Client: This site on azurin, a bacterial copper protein, mixes greasy leucine and methionine side chains with histidines and loop backbone. How does a nanobody cover the nonpolar parts while satisfying the polar ones?

Target: MQYDNNELTAPATCKEITVTLHHTGKLAKEAMGHNWVLVNTPDVAAVANAGMAAGLASNYVAAGDKRVLAATKVVGGGESTSVTFSTAALKKGGSYAYLCTFPGHYALMHGTFKFE

Starting nanobody: QVQLVESGGGSVQAGGSLRLSCAASGRTISDFVLAWFRQAPGKERENVAVIYWDGSFTYYAESVKGRFTISRDNAKNTVYLQMNSLKPEDTAVYYCAAIELTGKGGYPGDEYMYWGQGTQVTVSS

Backbone model:
Amino acid sequence: MQYDNNELTAPATCKEITVTLHHTGKLAKEAMGHNWVLVNTPDVAAVANAGMAAGLASNYVAAGDKRVLAATKVVGGGESTSVTFSTAALKKGGSYAYLCTFPGHYALMHGTFKFE
Amino acid sequence: QVQLVESGGGSVQAGGSLRLSCAASGRTISDFVLAWFRQAPGKERENVAVIYWDGSFTYYAESVKGRFTISRDNAKNTVYLQMNSLKPEDTAVYYCAAIELTGKGGYPGDEYMYWGQGTQVTVSS
Repeated sequence: MQYDNNELTAPATCKEITVTLHHTGKLAKEAMGHNWVLVNTPDVAAVANAGMAAGLASNYVAAGDKRVLAATKVVGGGESTSVTFSTAALKKGGSYAYLCTFPGHYALMHGTFKFE
Repeated sequence: QVQLVESGGGSVQAGGSLRLSCAASGRTISDFVLAWFRQAPGKERENVAVIYWDGSFTYYAESVKGRFTISRDNAKNTVYLQMNSLKPEDTAVYYCAAIELTGKGGYPGDEYMYWGQGTQVTVSS
């Protein structure tokens, strides 16, 4: 599944989803890293803040954060990464969001994930 | 559009200091990630330092840590690079860059990157 127009949609009949993130910038992951993190919509800010505190070594996702439904690792410019995750925890028509948890990014780098 | 103009380059003896400035015009850059890059003859352009919009996050290449300081003045629409304890290895053309994270096409990987034309820094032994 590729990101387009700040909205991603997967059919509720899917049991497994793969998301691929391509970083087309020029900076290393330490300076301008990106990841793709799926959460319930109310959890965006809390996951981003916990991720910032967890640091790059944890791919800016706090270890054991149960609010994280799926996450890629952090990649730098010119790199790509993927995550494959089960939809067992998702509800048809649920309210989901995805974001980048690199410090400062989530305010500008987020979108809606629809499971319909 | 954003136009970036570097200044403050020149020649200096090893151990000396220089302060580079990069003035932006066309738009305010207060929302942008600002960076300095350098390119020595025969080498690839490398990222030297990065500063985020509120200054809360910075990055430095290992080769310049402790010697170089990036800063920004959003009221003047300007980014700076203070270069201390200069070495001959720091000789390069220095470019400022401004990066807008909210590029078209959405998340992820959409960045618009604006470049200055560069300023020469020469460090003699």

Consultant: The starting design lays its framework and CDR2 against target Leu27 and Ala31, while CDR3 reaches target Met32 and Leu108 and hydrogen-bonds to Thr24 and His34. All structures and outcomes here are computed, and none is measured. Numbering runs sequentially along each chain, without an antibody scheme. Mutations are always in the binder, and each mutant is built on and compared with the running best.

Client: What happens with p.Tyr59Phe, in CDR2?

Consultant: Computed binding goes down. The tyrosine rests against target Glu30 and Ala31, and without its hydroxyl the complex cannot be placed reliably. That hydroxyl has no evident hydrogen bond to the target, so the contacts leave the loss unexplained.

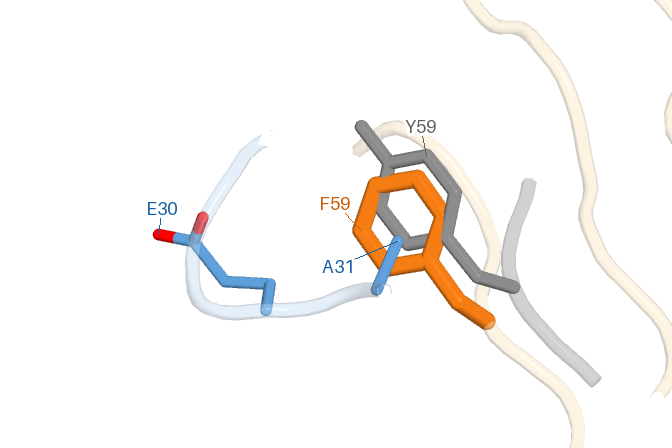
The site of p.Tyr59Phe beside target Glu30 and Ala31, with the old side chain gray, the new one orange and target residues blue. In every panel, a dashed line is a polar contact in that particular model; some don't hold up in repeat predictions, and the text doesn't count them.

Client: And p.Tyr59Ile?

Consultant: It is predicted to be severely damaging, again with no trustworthy pose. A short, branched side chain probably cannot replace the flat ring against target Glu30 and Ala31.

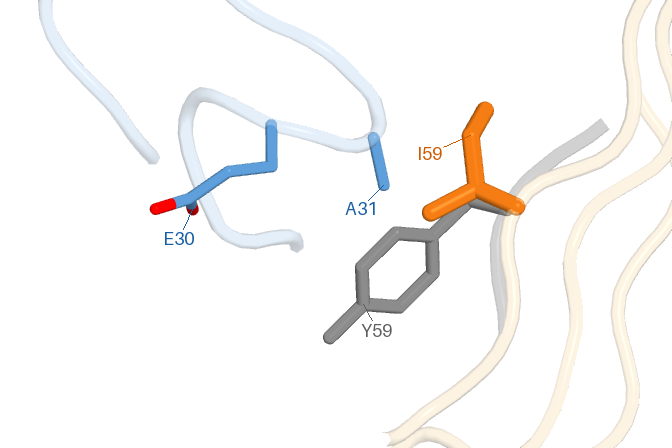
The p.Tyr59Ile mutant laid onto the earlier pose, near target Glu30 and Ala31.

Client: How about p.Thr102Arg with p.Tyr107Ile, in CDR3?

Consultant: The pair outperforms in silico and becomes the running best. Binder Tyr107 only grazes target Asn6 and Tyr98, whereas isoleucine settles against the ring of target Tyr3, a natural nonpolar partner. Binder position 102 just brushes target Leu108 either way, and framework Trp115 gains contact with target Lys26. Neither mutation can be credited alone.

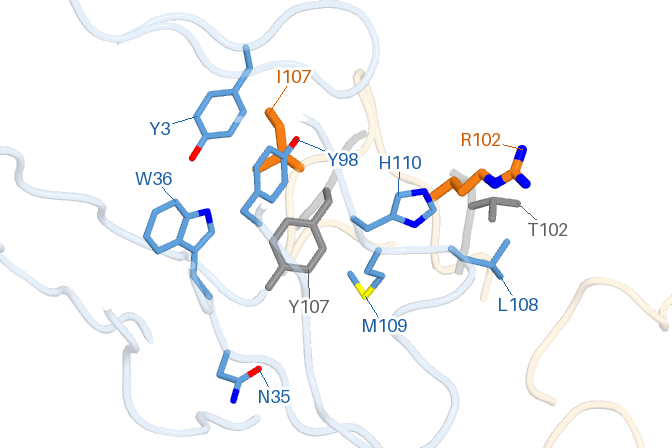
Mutations p.Thr102Arg and p.Tyr107Ile, with target residues including Tyr3, Tyr98 and Leu108.

Client: What does p.Tyr52Glu do in CDR2?

Consultant: It brings a predicted gain and is carried forward. The tyrosine packs against target Met32 and His105 and hydrogen-bonds to His105 and the Ala31 backbone. Glutamate keeps only the His105 bond and touches target Gly104. Meanwhile, binder Trp53 gains a hydrogen bond to the target's Gly104 backbone and contact with Ala107, and binder Phe57 meets target Pro103. The smaller residue may let its aromatic neighbours sit closer.

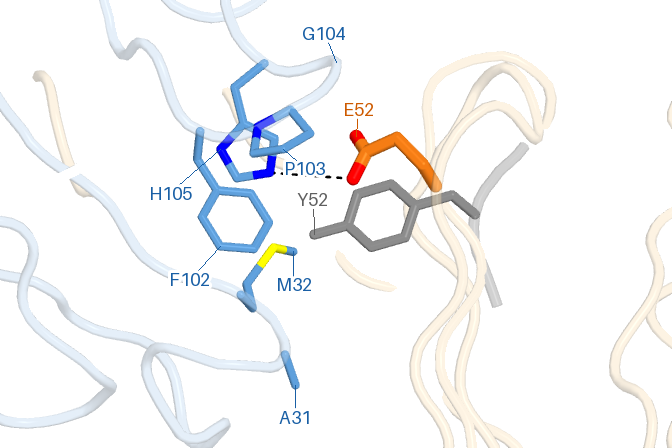
Mutation p.Tyr52Glu amid target Ala31, Met32, Gly104 and His105.

Client: And p.Met113Tyr, in CDR3?

Consultant: Computed binding goes up, making this the running best. Both side chains lie along target Lys26, but tyrosine also hydrogen-bonds to its backbone. Nonpolar surface combined with a polar group plausibly suits this spot. Nearby contacts shift too: binder Pro108, for example, trades target Trp36 for Met109.

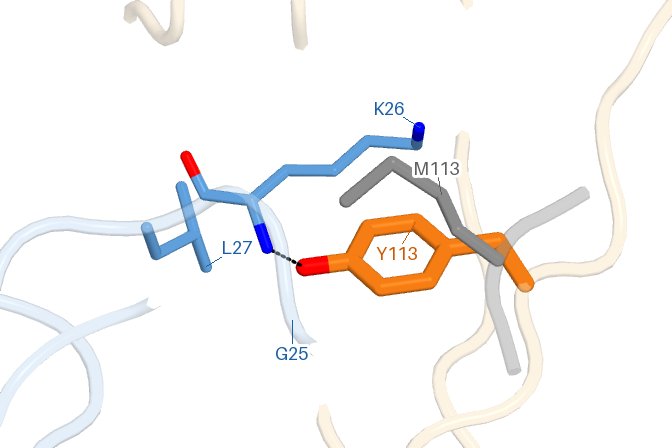
Mutation p.Met113Tyr beside target Gly25, Lys26 and Leu27.

Client: What about p.Pro108Ile with p.Gly109Thr, in the same loop?

Consultant: That is a large predicted loss. Binder Pro108 nestles against target Tyr3, Tyr98 and Met109, while isoleucine merely skims His22 and Thr24. The new threonine keeps glycine's backbone bonds to target Thr24, adds bonds to His22 and touches His34 and Met109. However, binder Trp53 loses its hold on target Gly104 and Ala107. The extra hydrogen bonds apparently cannot pay for the displaced packing.

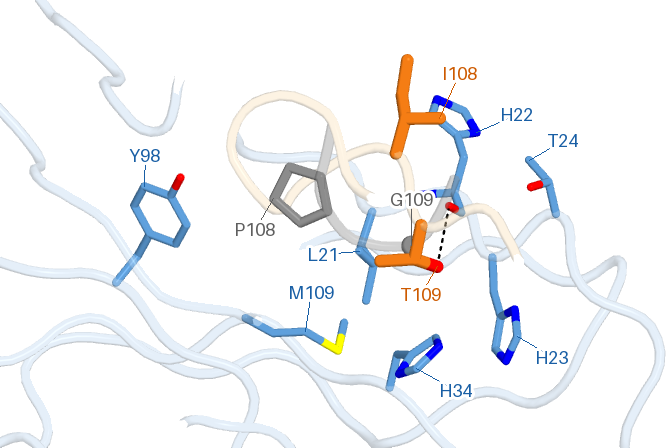
Mutations p.Pro108Ile and p.Gly109Thr, with target His22, Thr24, Tyr98 and Met109 among the residues drawn.

Client: How does p.Asp31Met, in CDR1, fare with p.Arg102Ser?

Consultant: The combination is predicted to be advantageous, and both mutations are kept. Aspartate hardly reaches target Leu108, whereas methionine packs against it, a better match for a leucine. Binder Arg102 by now hydrogen-bonds to target Asn6, Tyr98 and the His110 backbone; serine gives those up and only brushes Leu108 and Met109. The arginine's bonds seem dispensable, though the two effects cannot be separated.

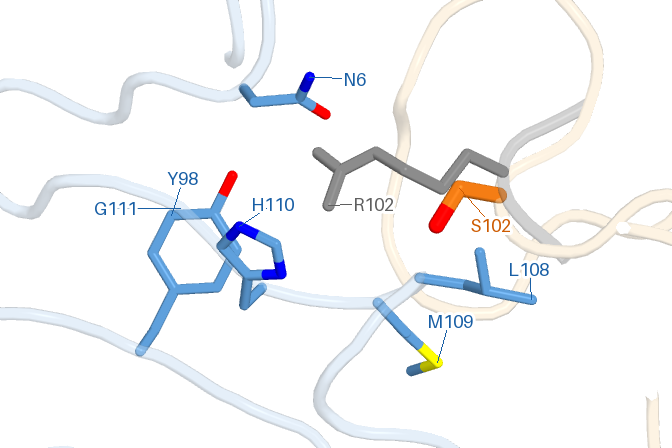
Mutation p.Arg102Ser, with target residues including Asn6, Tyr98 and His110.

Client: What follows from p.Ile99Glu, in CDR3?

Consultant: Computed binding drops sharply, and no dependable pose emerges. The isoleucine sits against target Met32. A carboxylate there would probably shed water without finding a polar partner.

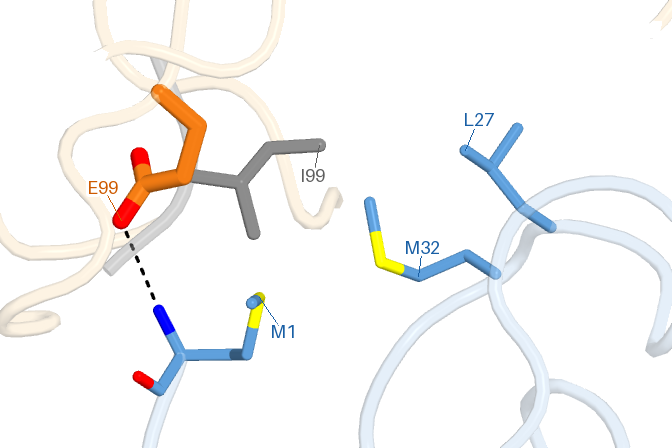
The site of p.Ile99Glu, with target Met1, Leu27 and Met32.

Client: And p.Leu101Val with p.Asp110Glu?

Consultant: This mutant underperforms in silico. Binder Leu101 spans target Met32, His105 and Leu108, but the shorter valine contacts Met109 instead. Binder Ile99 also leaves target Met32. Either acid at binder position 110 stays at the fringe of target His22 and Thr24, so the lost nonpolar coverage is the likelier cause.

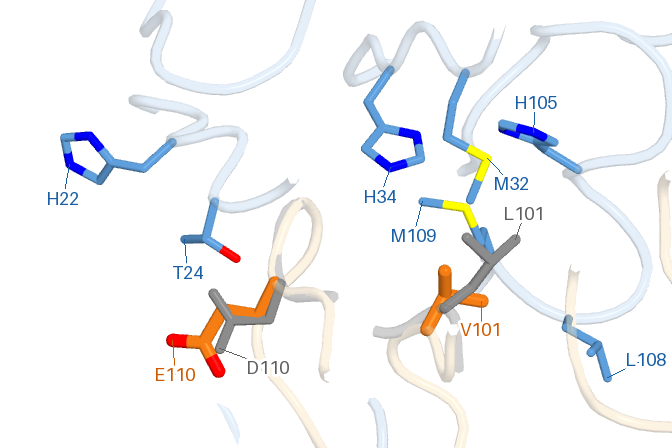
Mutations p.Leu101Val and p.Asp110Glu, with target residues including Thr24, Met32, His105 and Leu108.

Client: What if p.Leu101Val comes with p.Trp53Tyr?

Consultant: That is predicted to be damaging. In CDR2, tyrosine keeps tryptophan's contact with target Leu108 and adds Met109, but loses Ala107 and the bond to the Gly104 backbone. Valine shifts to target His34 and Met109, and binder Ile99 again parts from target Met32. That recurring pattern suggests leucine's reach matters, although valine is never seen alone.

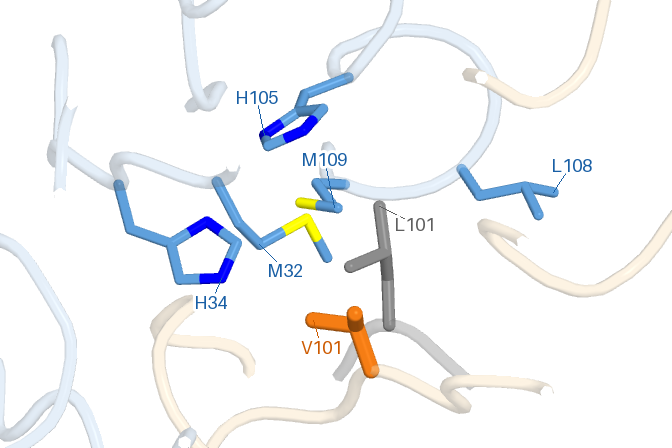
Mutation p.Leu101Val among target Met32, His34, His105, Leu108 and Met109.

Client: How about p.Ile99Val with p.Pro108Thr?

Consultant: Computed binding falls steeply. Valine still meets target Met32, but threonine abandons proline's place against Tyr3, Tyr98 and Met109 and only grazes Leu21, His22 and Thr24. The loop finds new backbone bonds, yet binder Ile107 leaves target Tyr3 and binder Glu52 loses its bond to target His105. Both replacements of proline leave the same patch, suggesting that its rigid ring positions the loop, though each comes with another mutation.

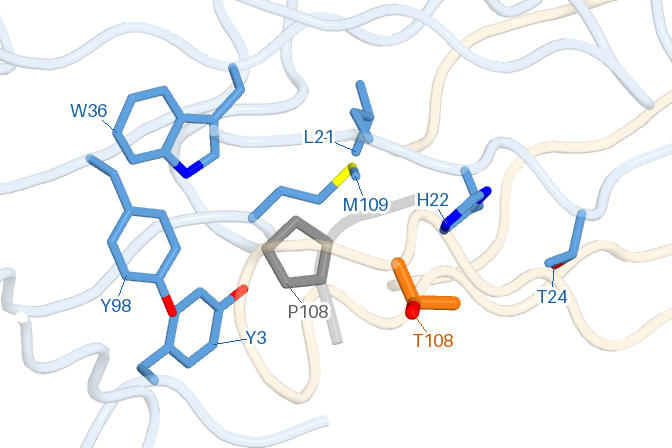
Mutation p.Pro108Thr, with target residues including Tyr3, Thr24, Tyr98 and Met109.

Client: And p.Ser102Gly with p.Glu111Ser, both in CDR3?

Consultant: The pair badly underperforms in silico. Binder Glu111 lies across target Gly25 and Met32 and hydrogen-bonds to His34. Serine, presumably too short, retains only the backbone bond to target Thr24. Glycine at binder position 102 loses a marginal contact and may also loosen the loop.

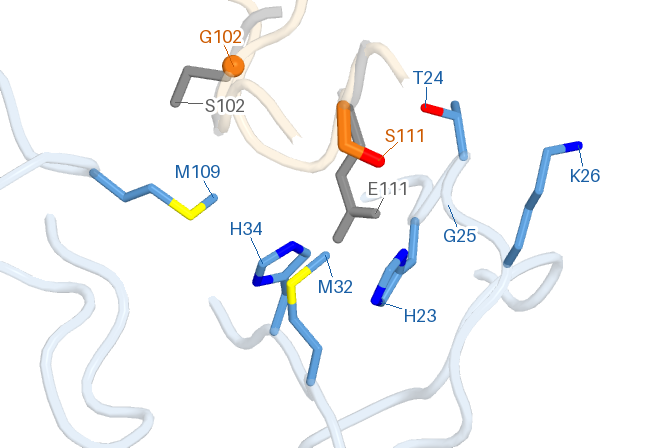
Mutations p.Ser102Gly and p.Glu111Ser, with target residues including Thr24, Gly25, Met32 and His34.

Client: What does p.Phe57Val do together with p.Ser102Asp?

Consultant: The predicted loss is large, and the binder's placement becomes uncertain. In CDR2, Phe57 packs against target Phe102 and Pro103, rings that valine would probably cover poorly. The aspartate might also put a charge near target Leu108 and Met109. Either could be responsible.

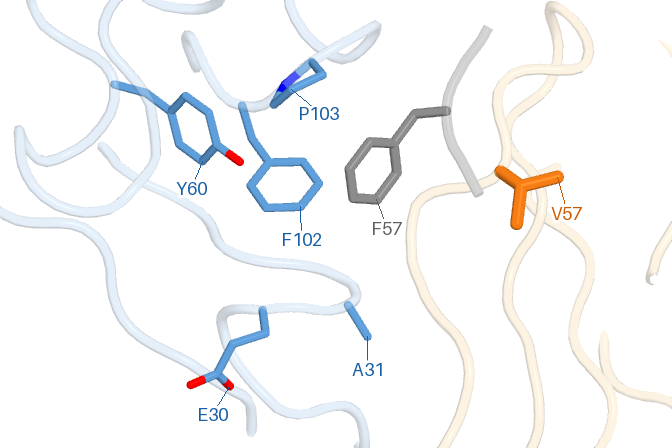
Mutation p.Phe57Val laid onto the earlier pose, with target residues including Phe102 and Pro103.

Client: And p.Val50Ala with p.Tyr59Phe, both in CDR2?

Consultant: Together they are predicted to be strongly damaging. Valine touches target Leu27, while alanine makes no lasting contact, perhaps leaving a gap. Phenylalanine here keeps tyrosine's contacts with target Glu30 and Ala31, but it underperforms alone in the starting design, so the alanine cannot be assumed to explain everything.

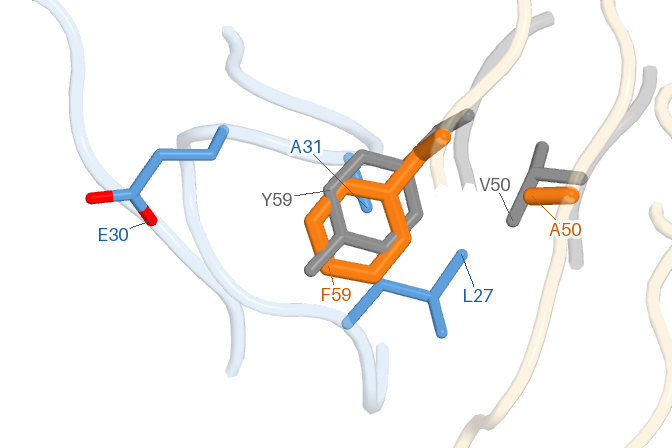
Mutations p.Val50Ala and p.Tyr59Phe beside target Leu27, Glu30 and Ala31.

Client: What about p.Tyr59Ile on the current running best?

Consultant: Computed binding goes far down, as it does in the starting design, and no reliable pose appears. The mutations kept elsewhere do not seem to compensate for removing tyrosine from target Glu30 and Ala31.

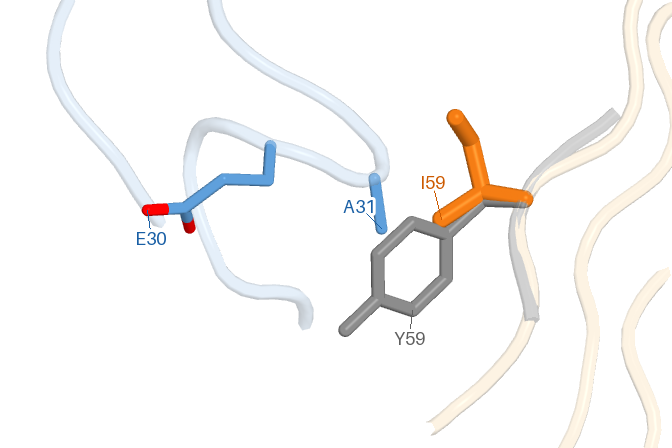
The p.Tyr59Ile mutant overlaid on the preceding design's pose, with target Glu30 and Ala31.

Client: Which design comes out best overall?

Consultant: The one carrying p.Asp31Met, p.Tyr52Glu, p.Thr102Ser (by way of arginine), p.Tyr107Ile and p.Met113Tyr. It far outperforms the start in silico, with a confidently modelled interface.

Final nanobody: QVQLVESGGGSVQAGGSLRLSCAASGRTISMFVLAWFRQAPGKERENVAVIEWDGSFTYYAESVKGRFTISRDNAKNTVYLQMNSLKPEDTAVYYCAAIELSGKGGIPGDEYYYWGQGTQVTVSS

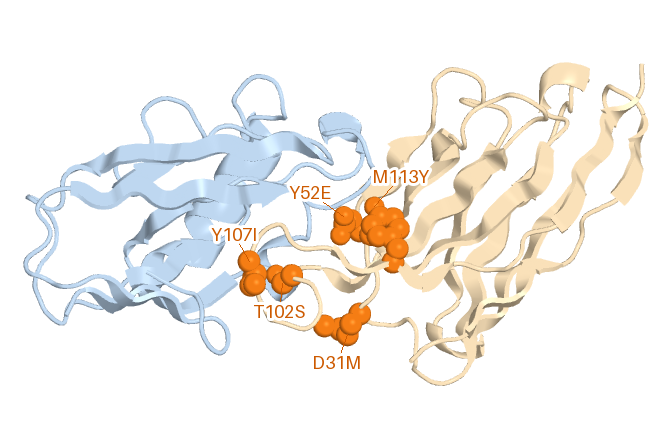
The whole final complex, with the target pale blue, the binder pale orange and side chains that differ from the start as orange spheres.

Client: So what does this target want from a binder?

Consultant: The predictions favor nonpolar side chains with enough reach: binder Ile99 and Leu101 over target Met32, binder Met31 and Trp53 on target Leu108, and binder Val50 on target Leu27. They favor binder Ile107 and Pro108 against target Tyr3, binder Phe57 against target Phe102 and Pro103, and tyrosine specifically at binder position 59.

The favored polar contacts run from binder Glu52 and Glu111 to target His105 and His34, respectively, and from binder Trp53, Gly109 and Tyr113 to the target backbone at Gly104, Thr24 and Lys26. Binder position 102 accommodates a small serine.

The predictions argue against a charge at binder position 99, replacing Tyr59 and, less certainly because those mutations come in pairs, shortening the packing side chains or Glu111, or trading the packing of Pro108 for extra hydrogen bonds.